Editing a nanobody against an archaeal MPN domain

A leucine on one strand of the target offered a binder both a nonpolar side chain to rest against and a backbone to hydrogen bond with. That target was an MPN domain-containing protein from Euryarchaeota, and the binder was a nanobody. All structures and binding effects described here were inferred by computation, not observed.

Target sequence: MFTSSLVFSRMAVHGISRDLLAMLFELGREHHPNEFVAVLRERDGIIRDLDLVPGTIVREESASFRIDMLPLDIHQAGSAHSHPNGVLSPSSADLRFFPTVGRYHIIVGYPYRERDWRCYRADGSPTHLEVVE

Starting nanobody: EVQLVESGGGVVQPGRSLRLSCAASGFKFRFYRMHWVRQAPGKGLEWIGNIRVLGGTNYNPSLKSLVTISRDDSTNTLYLQMNSLRAEDTAIYYCARSDYYGDYVVEGLDYWGKGTLVTVSS

Structure prediction before any mutation:
């Protein structure tokens, strides 16, 4: 029996890795004009990892075994997604989605440059993240 | 089309080291967590470990001191370094891609290679 690792972090998030933020901009550019969605993971209050949310496919025929070996020190913190129209504020649909995946949510927007991002709490209130190495 | 092709298997003497490679194509390798899994003859699948998109690794605790996973995003290649090989390490070694589901449920490894056989024998 495998256990789910879908545990929302209760750690206050105060920062994001510079490399991870750069990867979010790269994802935005690679998917443009389409949106990407990713789940963000934190360690010690810093967002340092992501997983892309698939648009369509889970390979159910190949999933006859359980995988639960991931360490629990990387926690689900929230989400990131892109806005190809460049608007950095969340829509009402975003606000319904945010609480289902965590407490911190990043929007990156076209043209996906270093200032084209904002972070929000699940209720849509803006929050600050320090960019760390 | 997503493809994963393992290489580097073969017959190796106990106590030696071996490096396996997995060539990825058909997707943006850089953005995916990647895994190594093995299956010994007559046994179930055993997870070896994974490597995250920014290079952090996680290992099966029973193998942690014996293996190292690395990735080269410029060549779309995943690596497994195995040291101090023993007869019990004889297995087919698979690389696999994961997405968001890959740390929760059995469906999370969505594409697999065909595997490469490692035989540890004198």
């Amino acid at each position: 029996m495998f256990t789910s690792s879908l545990v929302f972090s209760r750690m206050a998030v105060h920062g994001i890795s510079r490399d991870l933020l750069a990867m979010l901009f790269e994802l935005g550019r690679e998917h443009h004009p389409n949106e990407f969605v990713a789940v963000l993971r934190e360690r010690d209050g810093i967002i340092r990892d992501l997983d892309l949310v698939p648009g369509t496919i889970v390979r159910e025929e190949s999933a006859s075994f359980r995988i639960d070996m991931l360490p629990l020190d990387i926690h689900q913190a929230g989400s990131a997604h892109s806005h190809p129209n460049g608007v950095l504020s969340p829509s009402s649909a975003d606000l319904r989605f945010f609480p289902t995946v965590g407490r911190y949510h990043i929007i990156v927007g076209y043209p996906y440059r270093e200032r084209d991002w904002r972070c929000y709490r699940a209720d849509g209130s803006p929050t600050h993240l320090e960019v760390v190495e | 089309e997503v493809q994963l092709v393992e290489s580097g298997g073969g017959v190796v003497q106990p106590g030696r080291s071996l490096r396996l490679s997995c060539a990825a194509s058909g997707f943006k390798f850089r953005f995916y967590r990647m895994h190594w899994v093995r299956q010994a003859p007559g046994k179930g699948l055993e997870w070896i470990g994974n490597i995250r998109v920014l290079g952090g690794t996680n290992y099966n605790p029973s193998l942690k001191s014996l293996v190292t996973i690395s990735r080269d995003d410029s060549t779309n290649t995943l690596y497994l370094q195995m040291n101090s090989l023993r007869a019990e390490d004889t297995a087919i070694y698979y690389c696999a891609r994961s997405d968001y589901y890959g740390d929760y449920v059995v469906e999370g490894l969505d594409y697999w290679g065909k595997g490469t056989l490692v035989t540890v024998s004198s």

Residues were numbered sequentially along each chain, not by an antibody scheme. The leucine, target Leu52, paired its backbone with that of Tyr100 in CDR3, the nanobody's third binding loop. CDR1 and CDR2 met the same strand and a target helix, while framework residues covered the target loop around Phe65. Each design was made from, and compared with, the best sequence so far, called the parent sequence.

The first design carried L109D/Y111H in CDR3, and the modelled interface deteriorated sharply. Binder Leu109 had rested against target Phe65, while Tyr111 only grazed target Arg59. The variant could not be placed reliably. Putting a carboxylate against an aromatic ring was a plausible cause, although the edits were not separated.

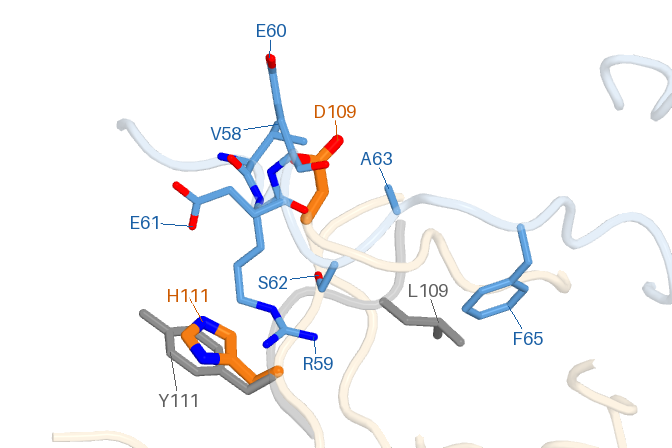
L109D/Y111H laid onto the parent's pose near target Arg59 and Phe65, with old side chains gray, new ones orange and target residues blue. These views use one predicted model apiece and draw its polar contacts as dashes; the text counts only contacts that most of the models share.

With Y32H/R33S in CDR1, the modelled interface deteriorated. Binder Tyr32 had covered target Leu52, and binder Arg33 had formed a salt bridge with target Asp51, despite lying near the target's positive Arg41. No dependable pose emerged, but the smaller side chains may have given up both packing and charge pairing.

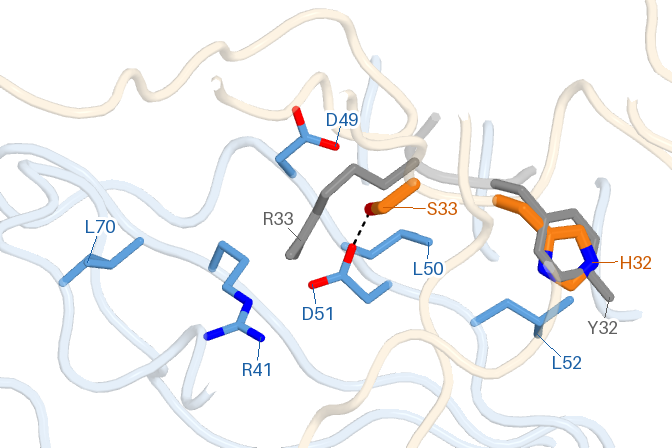
Y32H/R33S with target Arg41, Asp49, Asp51 and Leu52.

F31K/D110Y, spanning CDR1 and CDR3, made the modelled interface deteriorate greatly. Binder Phe31 had lain across Met23, Glu26, Leu27 and Glu30 of the target helix, whereas binder Asp110 had no consistent partner. The new pose was uncertain. Lysine might have suited the glutamates, but probably could not replace a broad ring over methionine and leucine.

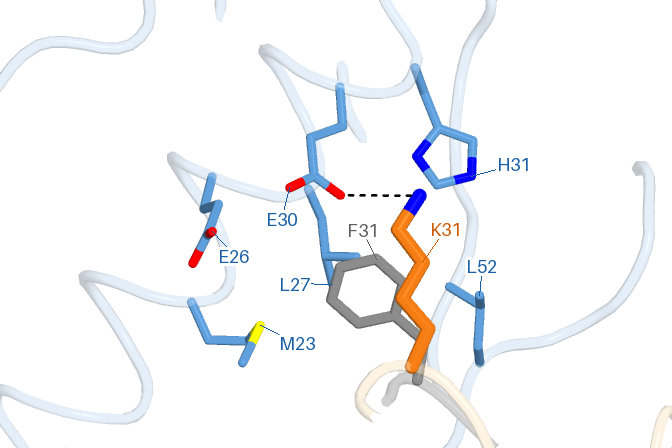
F31K beside target Met23, Glu26, Leu27 and Glu30.

The next design, F31K/D99Y, also brought a large deterioration of the modelled interface. Besides removing the same ring, it enlarged a CDR3 residue that had touched target Pro54, and no reliable placement resulted. Suspicion fell on the shared F31K edit, though it was never tested alone.

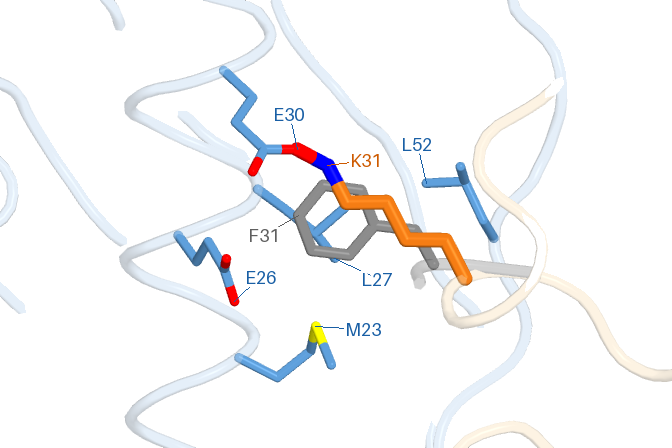
F31K with target Met23, Leu27, Glu30 and Leu52.

After the single CDR3 edit G102Y, the modelled interface deteriorated. Binder Gly102 had made no lasting contact and the variant had no trustworthy pose, so contacts did not explain the result. The loop may have needed glycine's small size or backbone freedom.

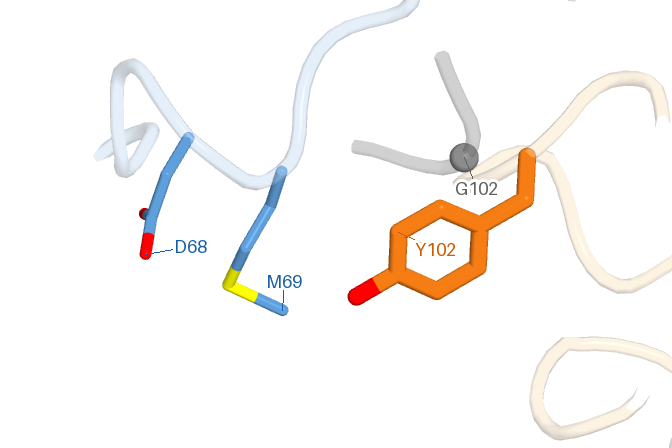
G102Y near target Asp68 and Met69.

With D99L/E107D in CDR3, the modelled interface improved greatly. Binder Asp99 had touched target Pro54; leucine kept that contact and also reached target Leu52, plausibly a better match for this nonpolar patch. Binder Glu107 had skimmed target Ala63, whereas Asp107 met target Ile67, albeit near the like charge of target Asp51.

The pose shifted as well. Binder Arg33 took over from Arg52 in pairing with target Asp49, binder Tyr100 traded contact with target Asp51 for Gln76, and binder Asp103 was no longer close to target Asp51. Neither edit could be credited alone, and both entered the parent sequence.

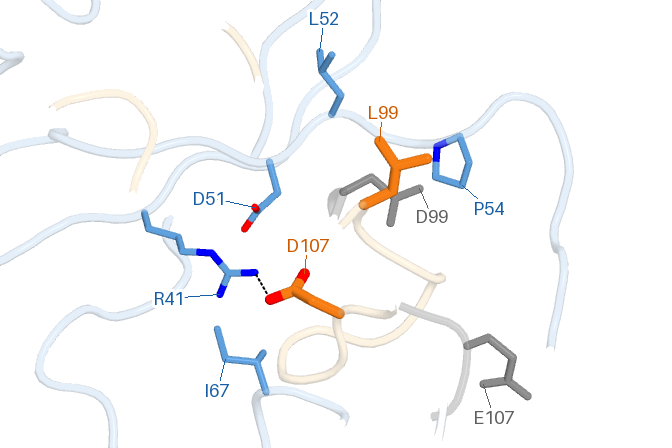
D99L/E107D with target Asp51, Leu52, Pro54 and Ile67, the old binder laid onto the new pose.

The modelled interface deteriorated severely under L54V/Y100E. In CDR2, Leu54 had contacted target Asp19, Leu20 and Met23. Binder Tyr100 had nestled against target Val39 and Val53 and hydrogen bonded to target Gln76 and the Leu52 backbone. The variant's position was unresolved, but valine would have less reach, and glutamate would bring charge to a largely nonpolar site.

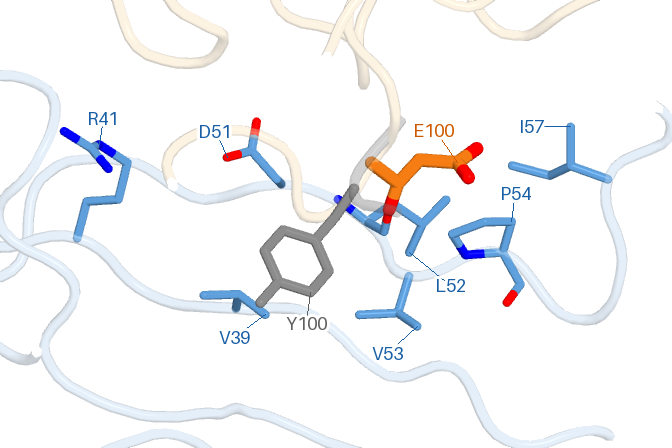
Y100E among target Val39, Asp51, Leu52 and Val53.

R30H/Y100V likewise caused the modelled interface to deteriorate steeply, leaving no reliable pose. Arg30 in CDR1 had formed a salt bridge with target Glu26, which a shorter, mostly neutral histidine was unlikely to preserve. Valine kept binder position 100 nonpolar but lacked tyrosine's ring and hydroxyl. Either loss could have mattered.

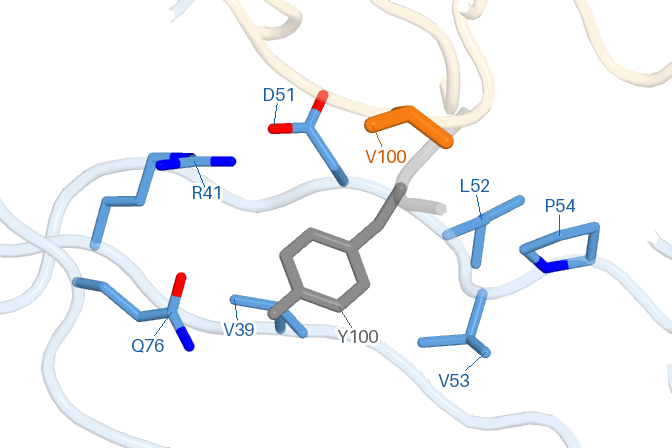
Y100V laid onto the parent's pose near target Val39, Leu52, Val53 and Gln76.

V106I in CDR3 left the modelled interface essentially unchanged. Valine had leaned on target Arg66, while isoleucine only brushed that residue and its neighbor Phe65. Elsewhere, binder Tyr104 gained contact with target Leu70. These small changes may have offset each other, and the edit was not kept.

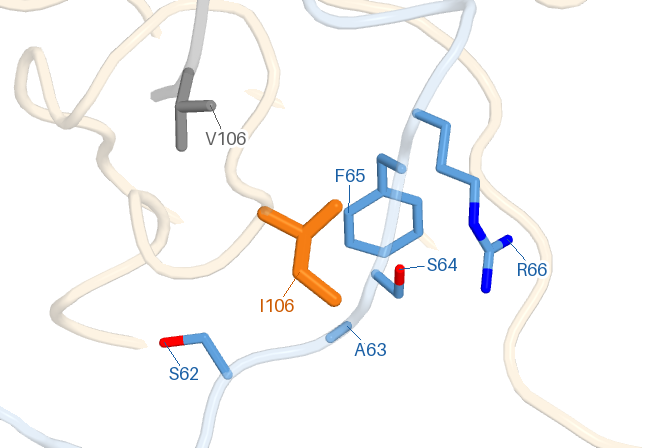
V106I near target Phe65 and Arg66, the old binder laid onto the new pose.

When CDR3 received Y101R/D110Y, the modelled interface deteriorated sharply. Binder Tyr101 had lain against target Ile57 and Arg59, but arginine found no stable partner, and the new Tyr110 merely skimmed target Glu61, Ala63 and Ser64. The pose moved, costing binder Leu99 its packing with target Leu52 and binder Tyr100 its packing with target Gln76. Repulsion from target Arg59 or added bulk at binder position 110 could have been responsible.

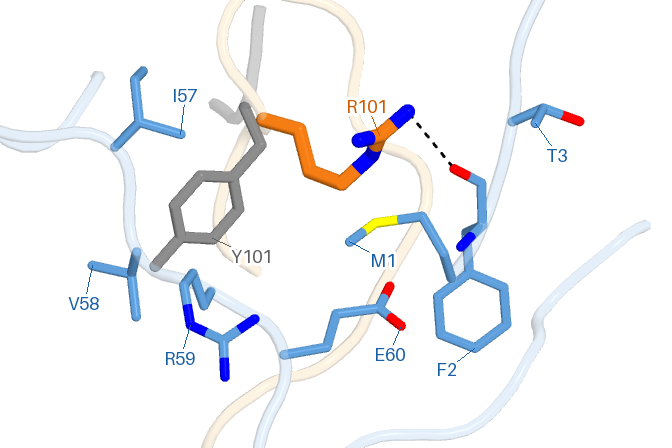
Y101R with target Ile57, Arg59 and Glu60.

The modelled interface held steady with Y104H. This CDR3 position was peripheral: tyrosine had lightly touched target Arg41 and Gln76, and histidine just reached target Arg66. Binder Arg52 regained its salt bridge with target Asp49, while binder Tyr101 lost contact with target Ile57. The parent sequence was retained.

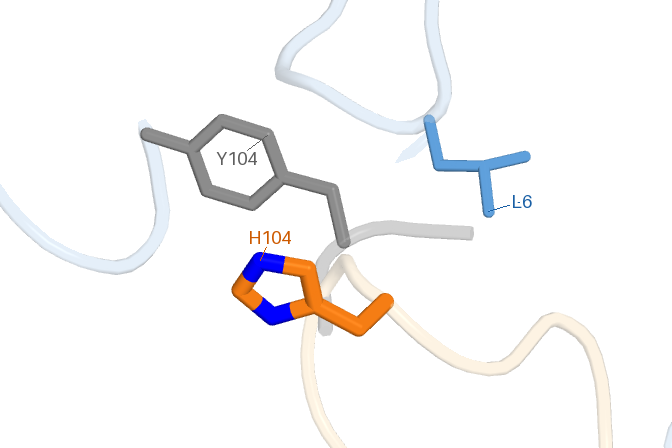
Y104H with target Leu6, the old binder laid onto the new pose.

Y101N made no appreciable difference to the modelled interface and was not carried forward. Asparagine gave up the ring's contacts with target Ile57 and Arg59, and binder Leu99 left target Leu52. In possible compensation, binder Asn50 hydrogen bonded to the backbone of target Met69, and binder Arg52 paired with target Asp49. Losing the ring was therefore unlikely by itself to explain the Y101R/D110Y result.

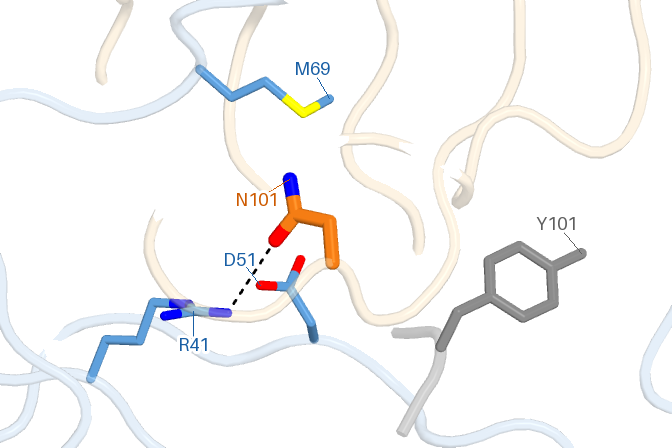
Y101N with target Arg41, Asp51 and Met69, the old binder laid onto the new pose.

A large deterioration of the modelled interface followed R30H/F31R in CDR1. The edits removed both the arginine paired with target Glu26 and the ring that covered target Met23 and Leu27. No convincing pose remained. Like the lysine designs, this one suggested that positive charge was a poor substitute for packing at binder position 31.

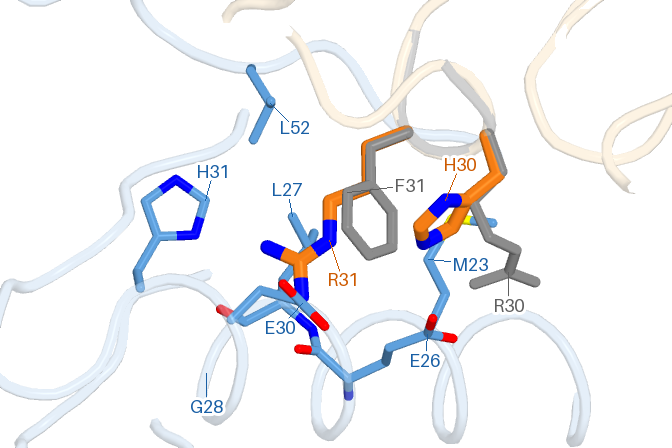
R30H/F31R laid onto the parent's pose beside target Met23, Glu26, Leu27 and Glu30.

With V105T in CDR3, the modelled interface deteriorated. Valine had only grazed target Ile67, and threonine made no persistent contact. Yet the pose shifted: framework Val37 and Leu45 lost target Phe65, and binder Leu99 lost target Leu52, although binder Arg52 recovered its bridge to target Asp49. Exchanging a methyl for a hydroxyl may have changed how the loop sat, disturbing packing farther away.

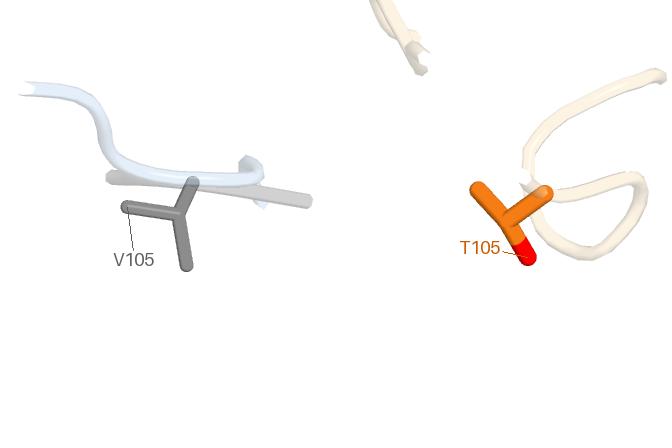
V105T, the old binder laid onto the new pose, with no target residue near enough to draw.

R52G in CDR2 improved the modelled interface. Arginine had touched target Asp49 without forming a salt bridge in the parent sequence, and had sat near the target's positive Arg43. Glycine scarcely reached that aspartate, but binder Val53 gained a backbone hydrogen bond to it. Binder Leu54 also met target Arg48, while binder Tyr101 lost target Arg59. Removing the long, charged side chain probably relieved repulsion and let CDR2 settle against the strand. The edit joined the parent sequence.

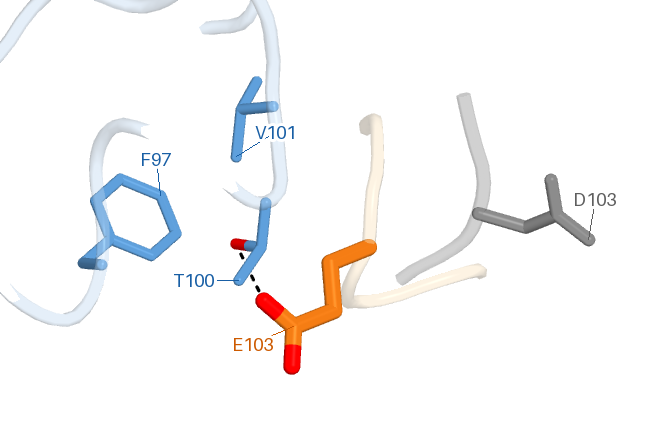
D103E near target Phe97, Thr100 and Val101.



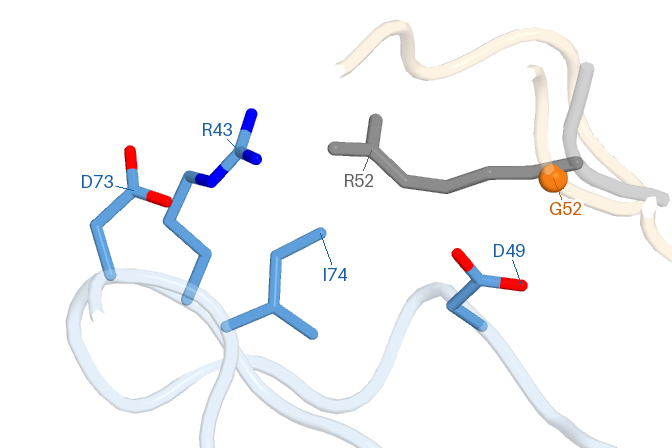
R52G beside target Arg43, Asp49 and Ile74.

Under Y32E/N58K, the modelled interface deteriorated. In CDR1, glutamate retained little of tyrosine's contact with target Leu52. In CDR2, Asn58 had hydrogen bonded to target Arg43 and touched target Pro71; lysine reached target Ile74 but placed a positive charge beside that arginine. The pose shifted, and despite some new packing, binder Tyr100 lost its backbone bond with target Leu52. Reduced nonpolar cover and charge repulsion were both plausible causes.

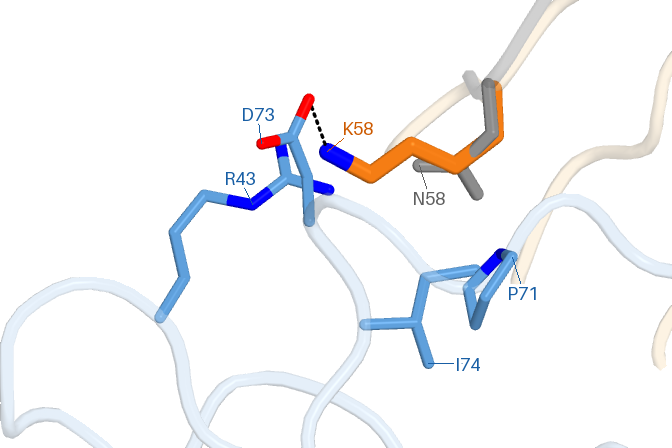
N58K with target Arg43, Pro71 and Ile74.

One further design, S98D/D103E in CDR3, had been tried between V105T and R52G, and its modelled interface deteriorated greatly relative to the parent sequence of that time. Binder Ser98 and Asp103 had only brushed target Asp51 and Gln76, respectively, and the variant had no reliable pose. A new negative charge near target Asp51 may have been repelled.

The best design was D99L/E107D/R52G, whose modelled interface was confidently placed and greatly improved over the start.

Final nanobody: EVQLVESGGGVVQPGRSLRLSCAASGFKFRFYRMHWVRQAPGKGLEWIGNIGVLGGTNYNPSLKSLVTISRDDSTNTLYLQMNSLRAEDTAIYYCARSLYYGDYVVDGLDYWGKGTLVTVSS

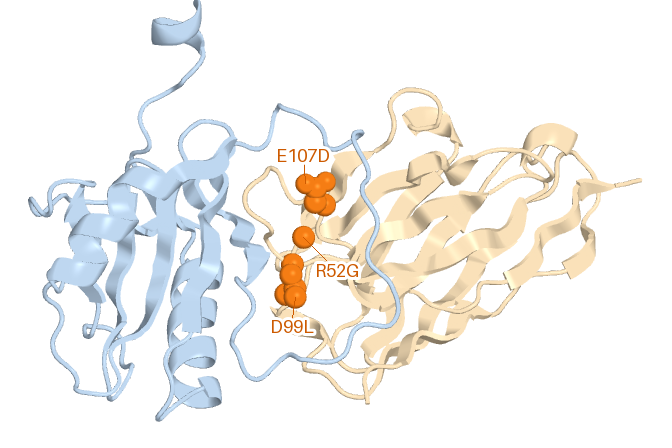
The final complex, with the target pale blue, the binder pale orange and the edits D99L/E107D/R52G as orange spheres.

The predictions favored a binder that gripped the target's Leu52 strand with nonpolar side chains at positions 32 and 99, with Tyr100 supplying both a ring and hydrogen bonds. On the target helix they favored an aromatic residue at binder position 31, with Lys28 and Arg30 pairing with target Glu30 and Glu26. Binder Arg33 matched target Asp49 and Asp51, while binder Leu45, Trp47, Val105, Leu109 and Trp112 gave hydrophobic cover to the target loop from Phe65 to Leu70. Near target Arg43, glycine at binder position 52 and a neutral hydrogen bonding residue at 58 were preferred. Single edits argued against bulk at binder position 102 and polarity at 105. Paired edits argued, less conclusively, against charge at binder positions 31, 32, 58, 98, 100 and 109.